User: The target is the YcgL domain-containing protein I596_163 from Xanthomonadales: MDCFVYKSVRKNDTYIFLRDEEGFDVLPAPLAEQLGELAFVIALQLSPERKLAREDVNVVMRNLHEQGFHLQLPLPDDSFMMGPS

The starting antibody Fv is: VH: EVQLVESGGGLIQPGGSLRLSCVVSGFTISRKSVSWIRQAPGKGLEWVSVIQARPNKEYADSVKGRFTISRDSSQNTLYLQMNSLRAEDTAVYYCARPGRYFDAWGQGTLVTVSS VL: DIQMTQSPSPLSASVGDRVTITCQASQDIDKFLNWYQQKPGKAPKLLIHDAKTLQAGVPSRFSGSGSGTDFTFTISSLQPEDIATYYCQQRITLPLTFGGGTKVEIK

Where do they meet?

Expert: With each chain numbered sequentially, the heavy chain covers target Glu22, Phe24, Asp25 and much of the stretch from Ala32 to Phe40. The light chain follows the target strand from Val41 to Gln45 and forms salt bridges with target Asp2, Glu21 and Arg50. All structures and binding outcomes here are computed, not measured.

User: In CDR-H2, heavy Arg54 lies against target Phe24, Ala32 and Leu38, and hydrogen-bonds to the backbone at Ala32, Gly36 and Leu38. What does heavy p.Arg54Tyr do?

Expert: It is predicted to diminish binding. The ring rests on target Phe24, Glu37 and Leu38, but the hydrogen bonds disappear, and packing apparently cannot replace them.

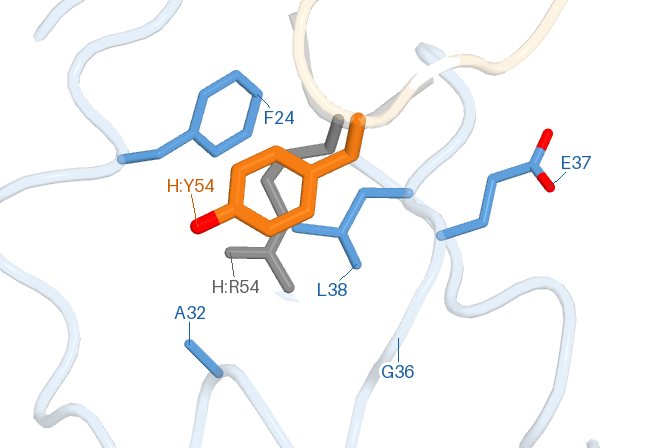
Heavy p.Arg54Tyr, old side chain gray and new orange, with target Phe24, Ala32, Gly36, Glu37 and Leu38 in blue. The close-ups each come from a single predicted structure, whose polar contacts are dashed; the text counts only contacts that most of the models share.

User: Heavy Lys32, in CDR-H1, only grazes target Glu22. How about heavy p.Lys32Met?

Expert: The mutant ranks about the same, so lysine stays. Methionine is just as marginal a neighbour of target Glu22, suggesting that the charge here contributes little.

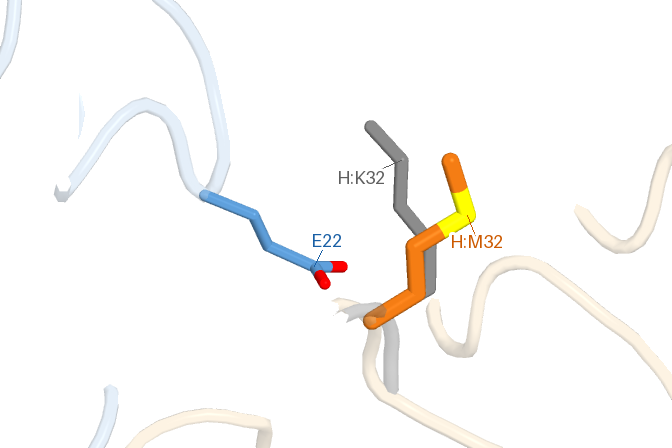
Heavy p.Lys32Met beside target Glu22.

User: Heavy Ala53, in CDR-H2, touches target Phe24. What happens with heavy p.Ala53Val?

Expert: Computed binding goes up, and this becomes the best design so far. Valine keeps the contact with target Phe24 and also reaches Glu22, probably filling space that alanine leaves empty.

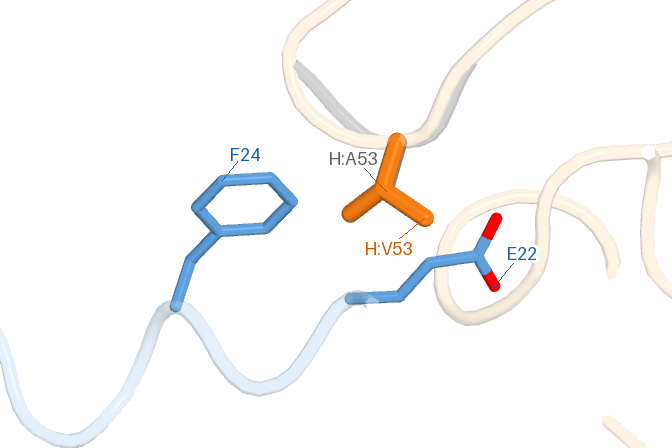
Heavy p.Ala53Val with target Glu22 and Phe24.

User: Light Leu94, in CDR-L3, hardly reaches target Phe40. How does light p.Leu94Tyr fare?

Expert: It comes out ahead in the prediction and is carried forward with heavy Val53. Tyrosine settles against target Phe40, and contact between the aromatic rings plausibly explains the gain. Nearby, heavy Gln52 stops packing against that phenylalanine, while heavy Asn56 gains contact with target Glu37.

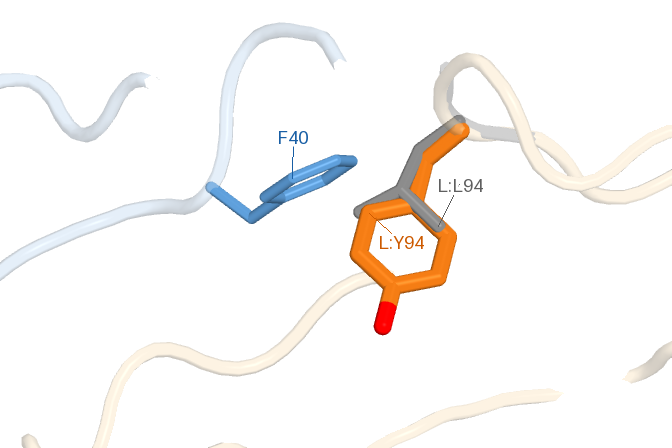
Light p.Leu94Tyr beside target Phe40.

User: Heavy Arg54 now touches target Glu37 as well as its earlier partners. What about heavy p.Arg54Gly?

Expert: Predicted affinity is far lower. Glycine makes no lasting target contact, and heavy Asn56 loses a hydrogen bond to target Glu37. Removing the side chain likely both empties the site and loosens the loop.

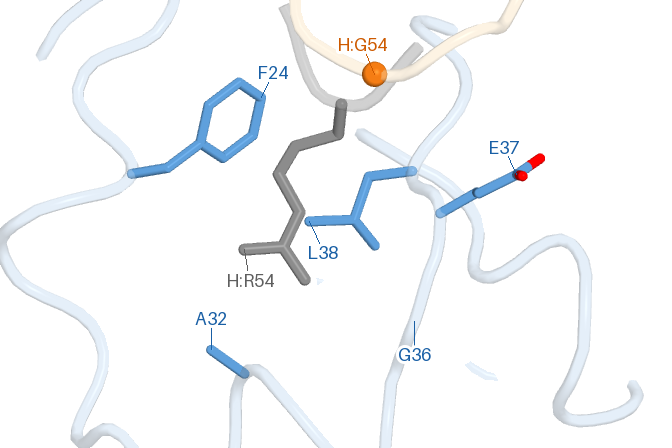
Heavy p.Arg54Gly with target Phe24, Ala32, Gly36, Glu37 and Leu38.

User: Heavy Arg31, in CDR-H1, forms a salt bridge with target Asp25. What follows from heavy p.Arg31Tyr?

Expert: Computed binding is essentially unchanged, and arginine is retained. Tyrosine merely brushes target Glu22, while light Asp30 picks up contact with target Gln45. The lost bridge seems dispensable, as charge pairs exposed to water often are.

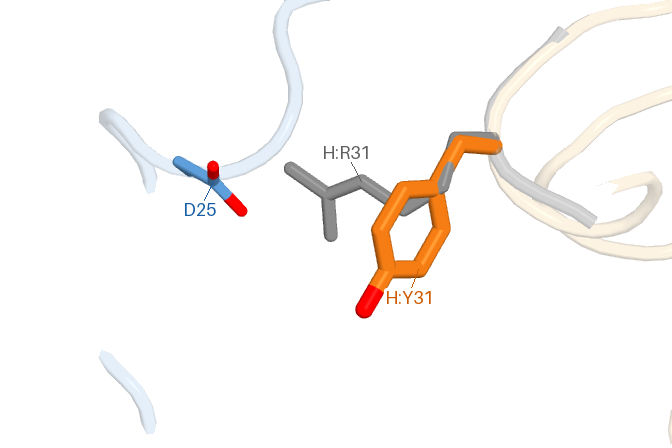
Heavy p.Arg31Tyr with target Asp25.

User: And heavy p.Arg54His, where arginine spans target Phe24 and the backbone at Ala32, Gly36 and Leu38?

Expert: This mutant ranks worse than the best design so far. Histidine contacts target Phe24, Glu37 and Leu38 without the backbone hydrogen bonds, and the bond from heavy Asn56 to target Glu37 also goes. Although polar, histidine is probably too short to stand in for arginine.

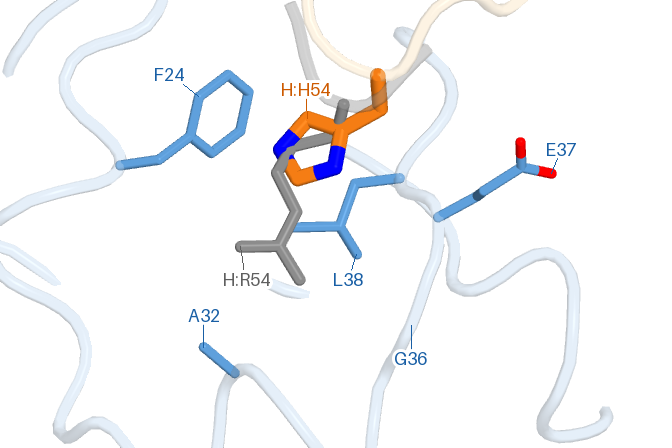
Heavy p.Arg54His with target Phe24, Ala32, Gly36, Glu37 and Leu38.

User: Heavy Val53 sits against target Glu22 and Phe24. What does heavy p.Val53Leu give?

Expert: Computed binding goes down. Leucine touches the same residues, so the contacts alone do not explain it. The space may suit something larger than alanine but more compact than leucine.

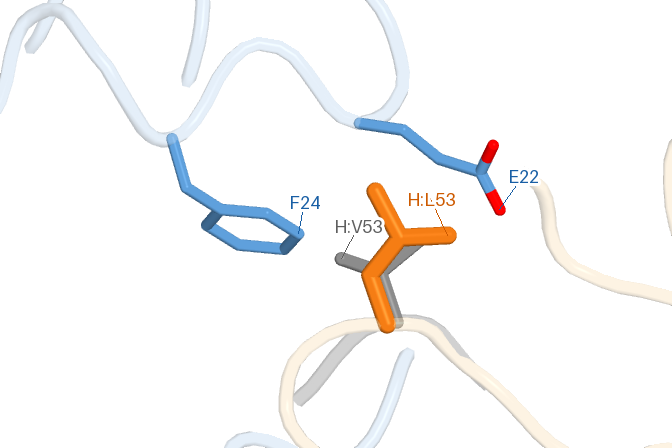
Heavy p.Val53Leu with target Glu22 and Phe24.

User: Light Asp30, in CDR-L1, has a salt bridge to target Arg50. What is the effect of light p.Asp30Lys?

Expert: It comes out about level in the prediction and is not adopted. Lysine puts a positive charge near target Arg50 but also leans on Gln45. Either that packing offsets the repulsion, or the charge pair matters little.

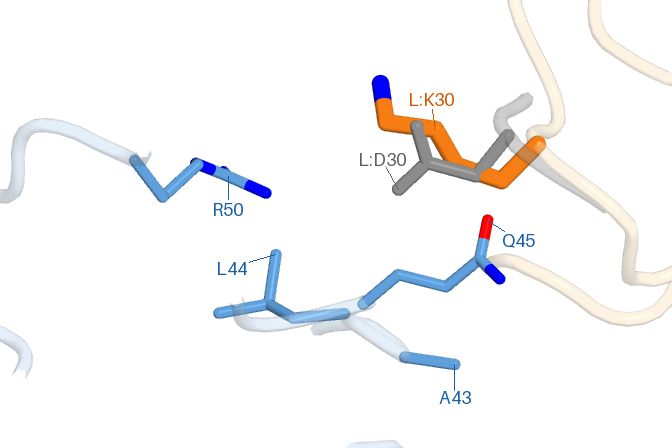
Light p.Asp30Lys with target Ala43, Leu44, Gln45 and Arg50.

User: In the same loop, light Phe32 contacts target Asp2, Ala43 and Leu44. What about light p.Phe32Trp?

Expert: The substitution is predicted to boost binding and joins the best design so far. Tryptophan keeps those contacts, extends to target Phe4 and Gln45, and hydrogen-bonds to the Ala43 backbone. Its broader ring and NH donor, which phenylalanine lacks, appear well suited to these strands. Light Asp50 also no longer sits near the like-charged target Asp2.

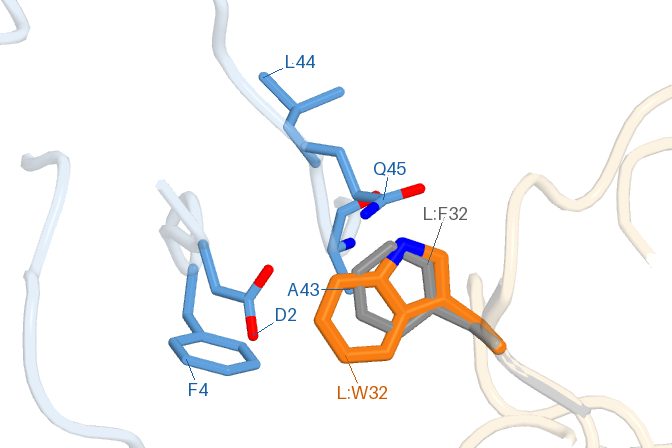
Light p.Phe32Trp with target Asp2, Phe4, Ala43, Leu44 and Gln45.

User: Heavy Ser33, in CDR-H1, hydrogen-bonds to target Glu22 through both backbone and side chain. How does heavy p.Ser33Arg compare?

Expert: It ranks far worse. Yet arginine keeps the backbone bond and makes salt bridges and packing contacts with target Glu21 and Glu22, while heavy Gln52 packs against target Phe40 again. These contacts do not account for the drop; losing the hydroxyl or crowding a small site may be responsible.

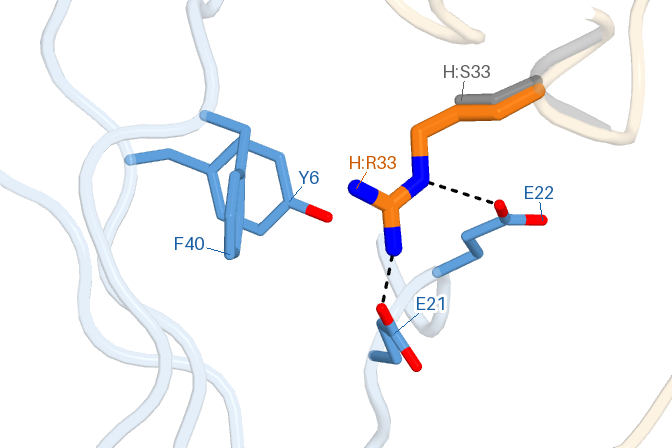
Heavy p.Ser33Arg with target Tyr6, Glu21, Glu22 and Phe40.

User: Heavy Arg100, in CDR-H3, pairs with target Asp2 in the starting design, but now forms a salt bridge with Glu21 and rests against it and Phe40. What does heavy p.Arg100Ile do?

Expert: Computed binding goes down sharply. The mutant cannot be placed reliably on the target, so its contacts are unknown. Presumably a short, uncharged side chain cannot supply arginine's combination of reach and charge.

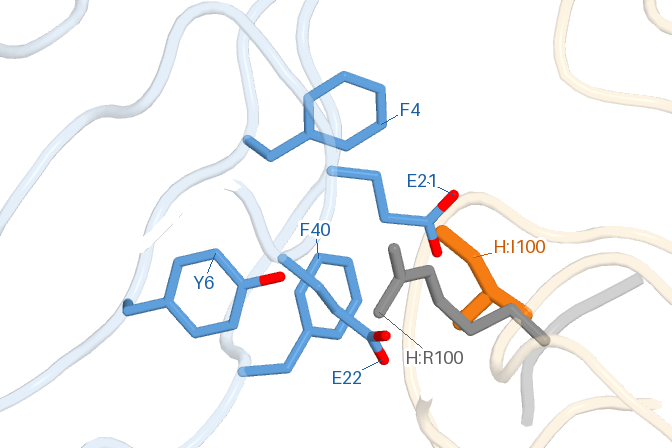
Heavy p.Arg100Ile with target Phe4, Tyr6, Glu21, Glu22 and Phe40.

User: Light Tyr94 lies against target Phe40. What happens with light p.Tyr94Glu?

Expert: Predicted affinity is lower. Glutamate still touches target Phe40, but a carboxylate is probably a poorer partner for that nonpolar ring. Heavy Gln52 also loses its hydrogen bond to the target Phe40 backbone, and heavy Pro55 replaces heavy Asn56 in packing against target Glu37.

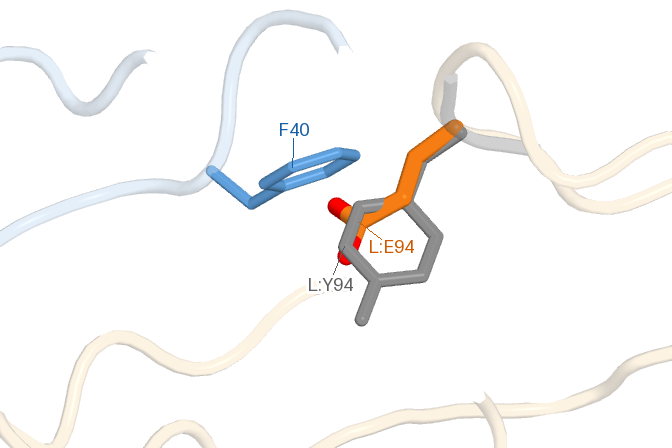
Light p.Tyr94Glu beside target Phe40.

User: What about heavy p.Arg54Ile, given arginine's packing around target Phe24 and its bonds to the target backbone?

Expert: It comes out behind in the prediction. Isoleucine contacts target Phe24, Glu37 and Leu38 and even preserves the main-chain bond to Leu38. It loses the packing against target Ala32 and the bonds to Ala32 and Gly36, which points to arginine's far-reaching polar tip as the missing feature.

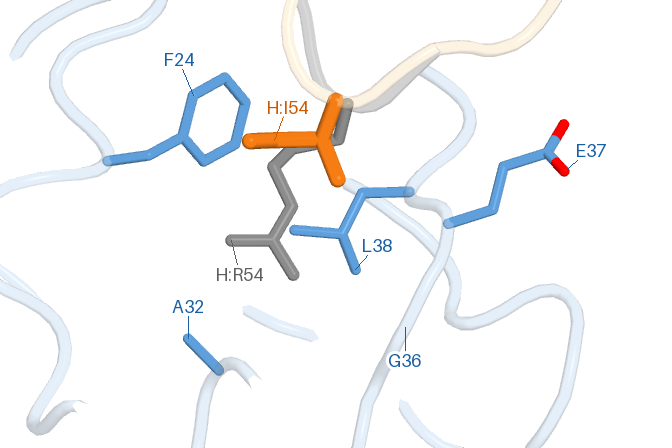
Heavy p.Arg54Ile with target Phe24, Ala32, Gly36, Glu37 and Leu38.

User: Heavy Ser33 still holds target Glu22 by hydrogen bonds. How does heavy p.Ser33Val fare?

Expert: It is predicted to diminish binding greatly. Valine touches target Glu22 without hydrogen-bonding to it, and heavy Arg54 loses contact with target Glu37. Covering a carboxylate with a nonpolar group is likely costly.

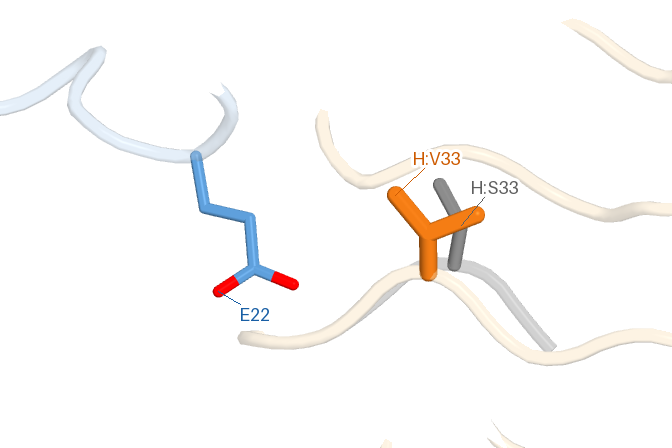
Heavy p.Ser33Val beside target Glu22.

User: And heavy p.Arg31Lys, at the salt bridge with target Asp25?

Expert: Predicted affinity holds roughly steady, so arginine remains. Lysine only skims target Glu22 and Asp25. As with tyrosine here, the bridge vanishes at no evident cost, suggesting a peripheral position.

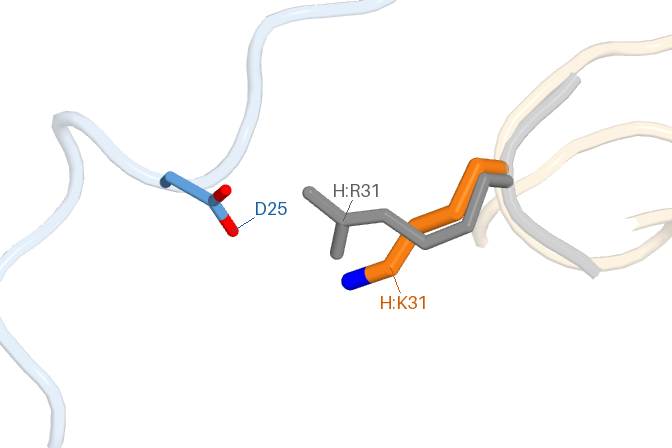
Heavy p.Arg31Lys with target Asp25.

User: Light Trp32 covers target Asp2, Phe4 and Ala43 through Gln45, with a hydrogen bond to Ala43. What does light p.Trp32Ser give?

Expert: This mutant comes out far behind in the prediction. Serine scarcely reaches target Ala43. Light Asp30 gains packing and a hydrogen bond with target Gln45, and heavy Gln52 packs against target Phe40, but these apparently cannot make up for the missing ring.

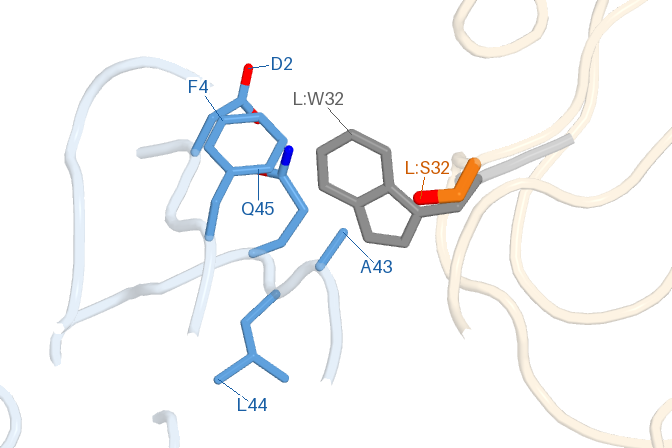
Light p.Trp32Ser with target Asp2, Phe4, Ala43, Leu44 and Gln45.

User: Which design is best overall?

Expert: The one carrying heavy p.Ala53Val + light p.Phe32Trp + light p.Leu94Tyr. It ranks far better than the start, and its interface is predicted with confidence.

Its sequence is: VH: EVQLVESGGGLIQPGGSLRLSCVVSGFTISRKSVSWIRQAPGKGLEWVSVIQVRPNKEYADSVKGRFTISRDSSQNTLYLQMNSLRAEDTAVYYCARPGRYFDAWGQGTLVTVSS VL: DIQMTQSPSPLSASVGDRVTITCQASQDIDKWLNWYQQKPGKAPKLLIHDAKTLQAGVPSRFSGSGSGTDFTFTISSLQPEDIATYYCQQRITYPLTFGGGTKVEIK

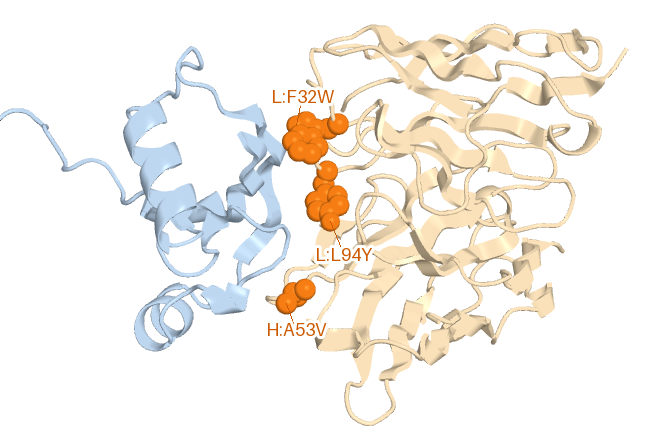
The final complex, with the target pale blue, the antibody pale orange and side chains that differ from the start as orange spheres.

User: What does this target want from a binder?

Expert: The predictions favor aromatic side chains along the target's strands: tryptophan at light 32, spanning target Phe4 and Ala43 through Gln45, and tyrosine at light 94 against target Phe40. On the heavy chain, they favor a small hydrogen-bonding serine at 33 for target Glu22, a compact valine at 53 beside target Phe24, arginine at 54 to reach the target backbone at Ala32 and Gly36, and arginine at 100 for target Glu21 and Phe40. Light Ile92 and Thr93 also bond to the target's strand backbone, though no mutant tests them.

Heavy 31, heavy 32 and light 30 tolerate the substitutions tried, with no predicted gain. The predictions argue against replacing heavy Arg54 or Arg100, putting leucine at heavy 53, placing an acid at light 94 or removing the ring at light 32. They also disfavor bulky or nonpolar residues at heavy 33, even when new salt bridges appear.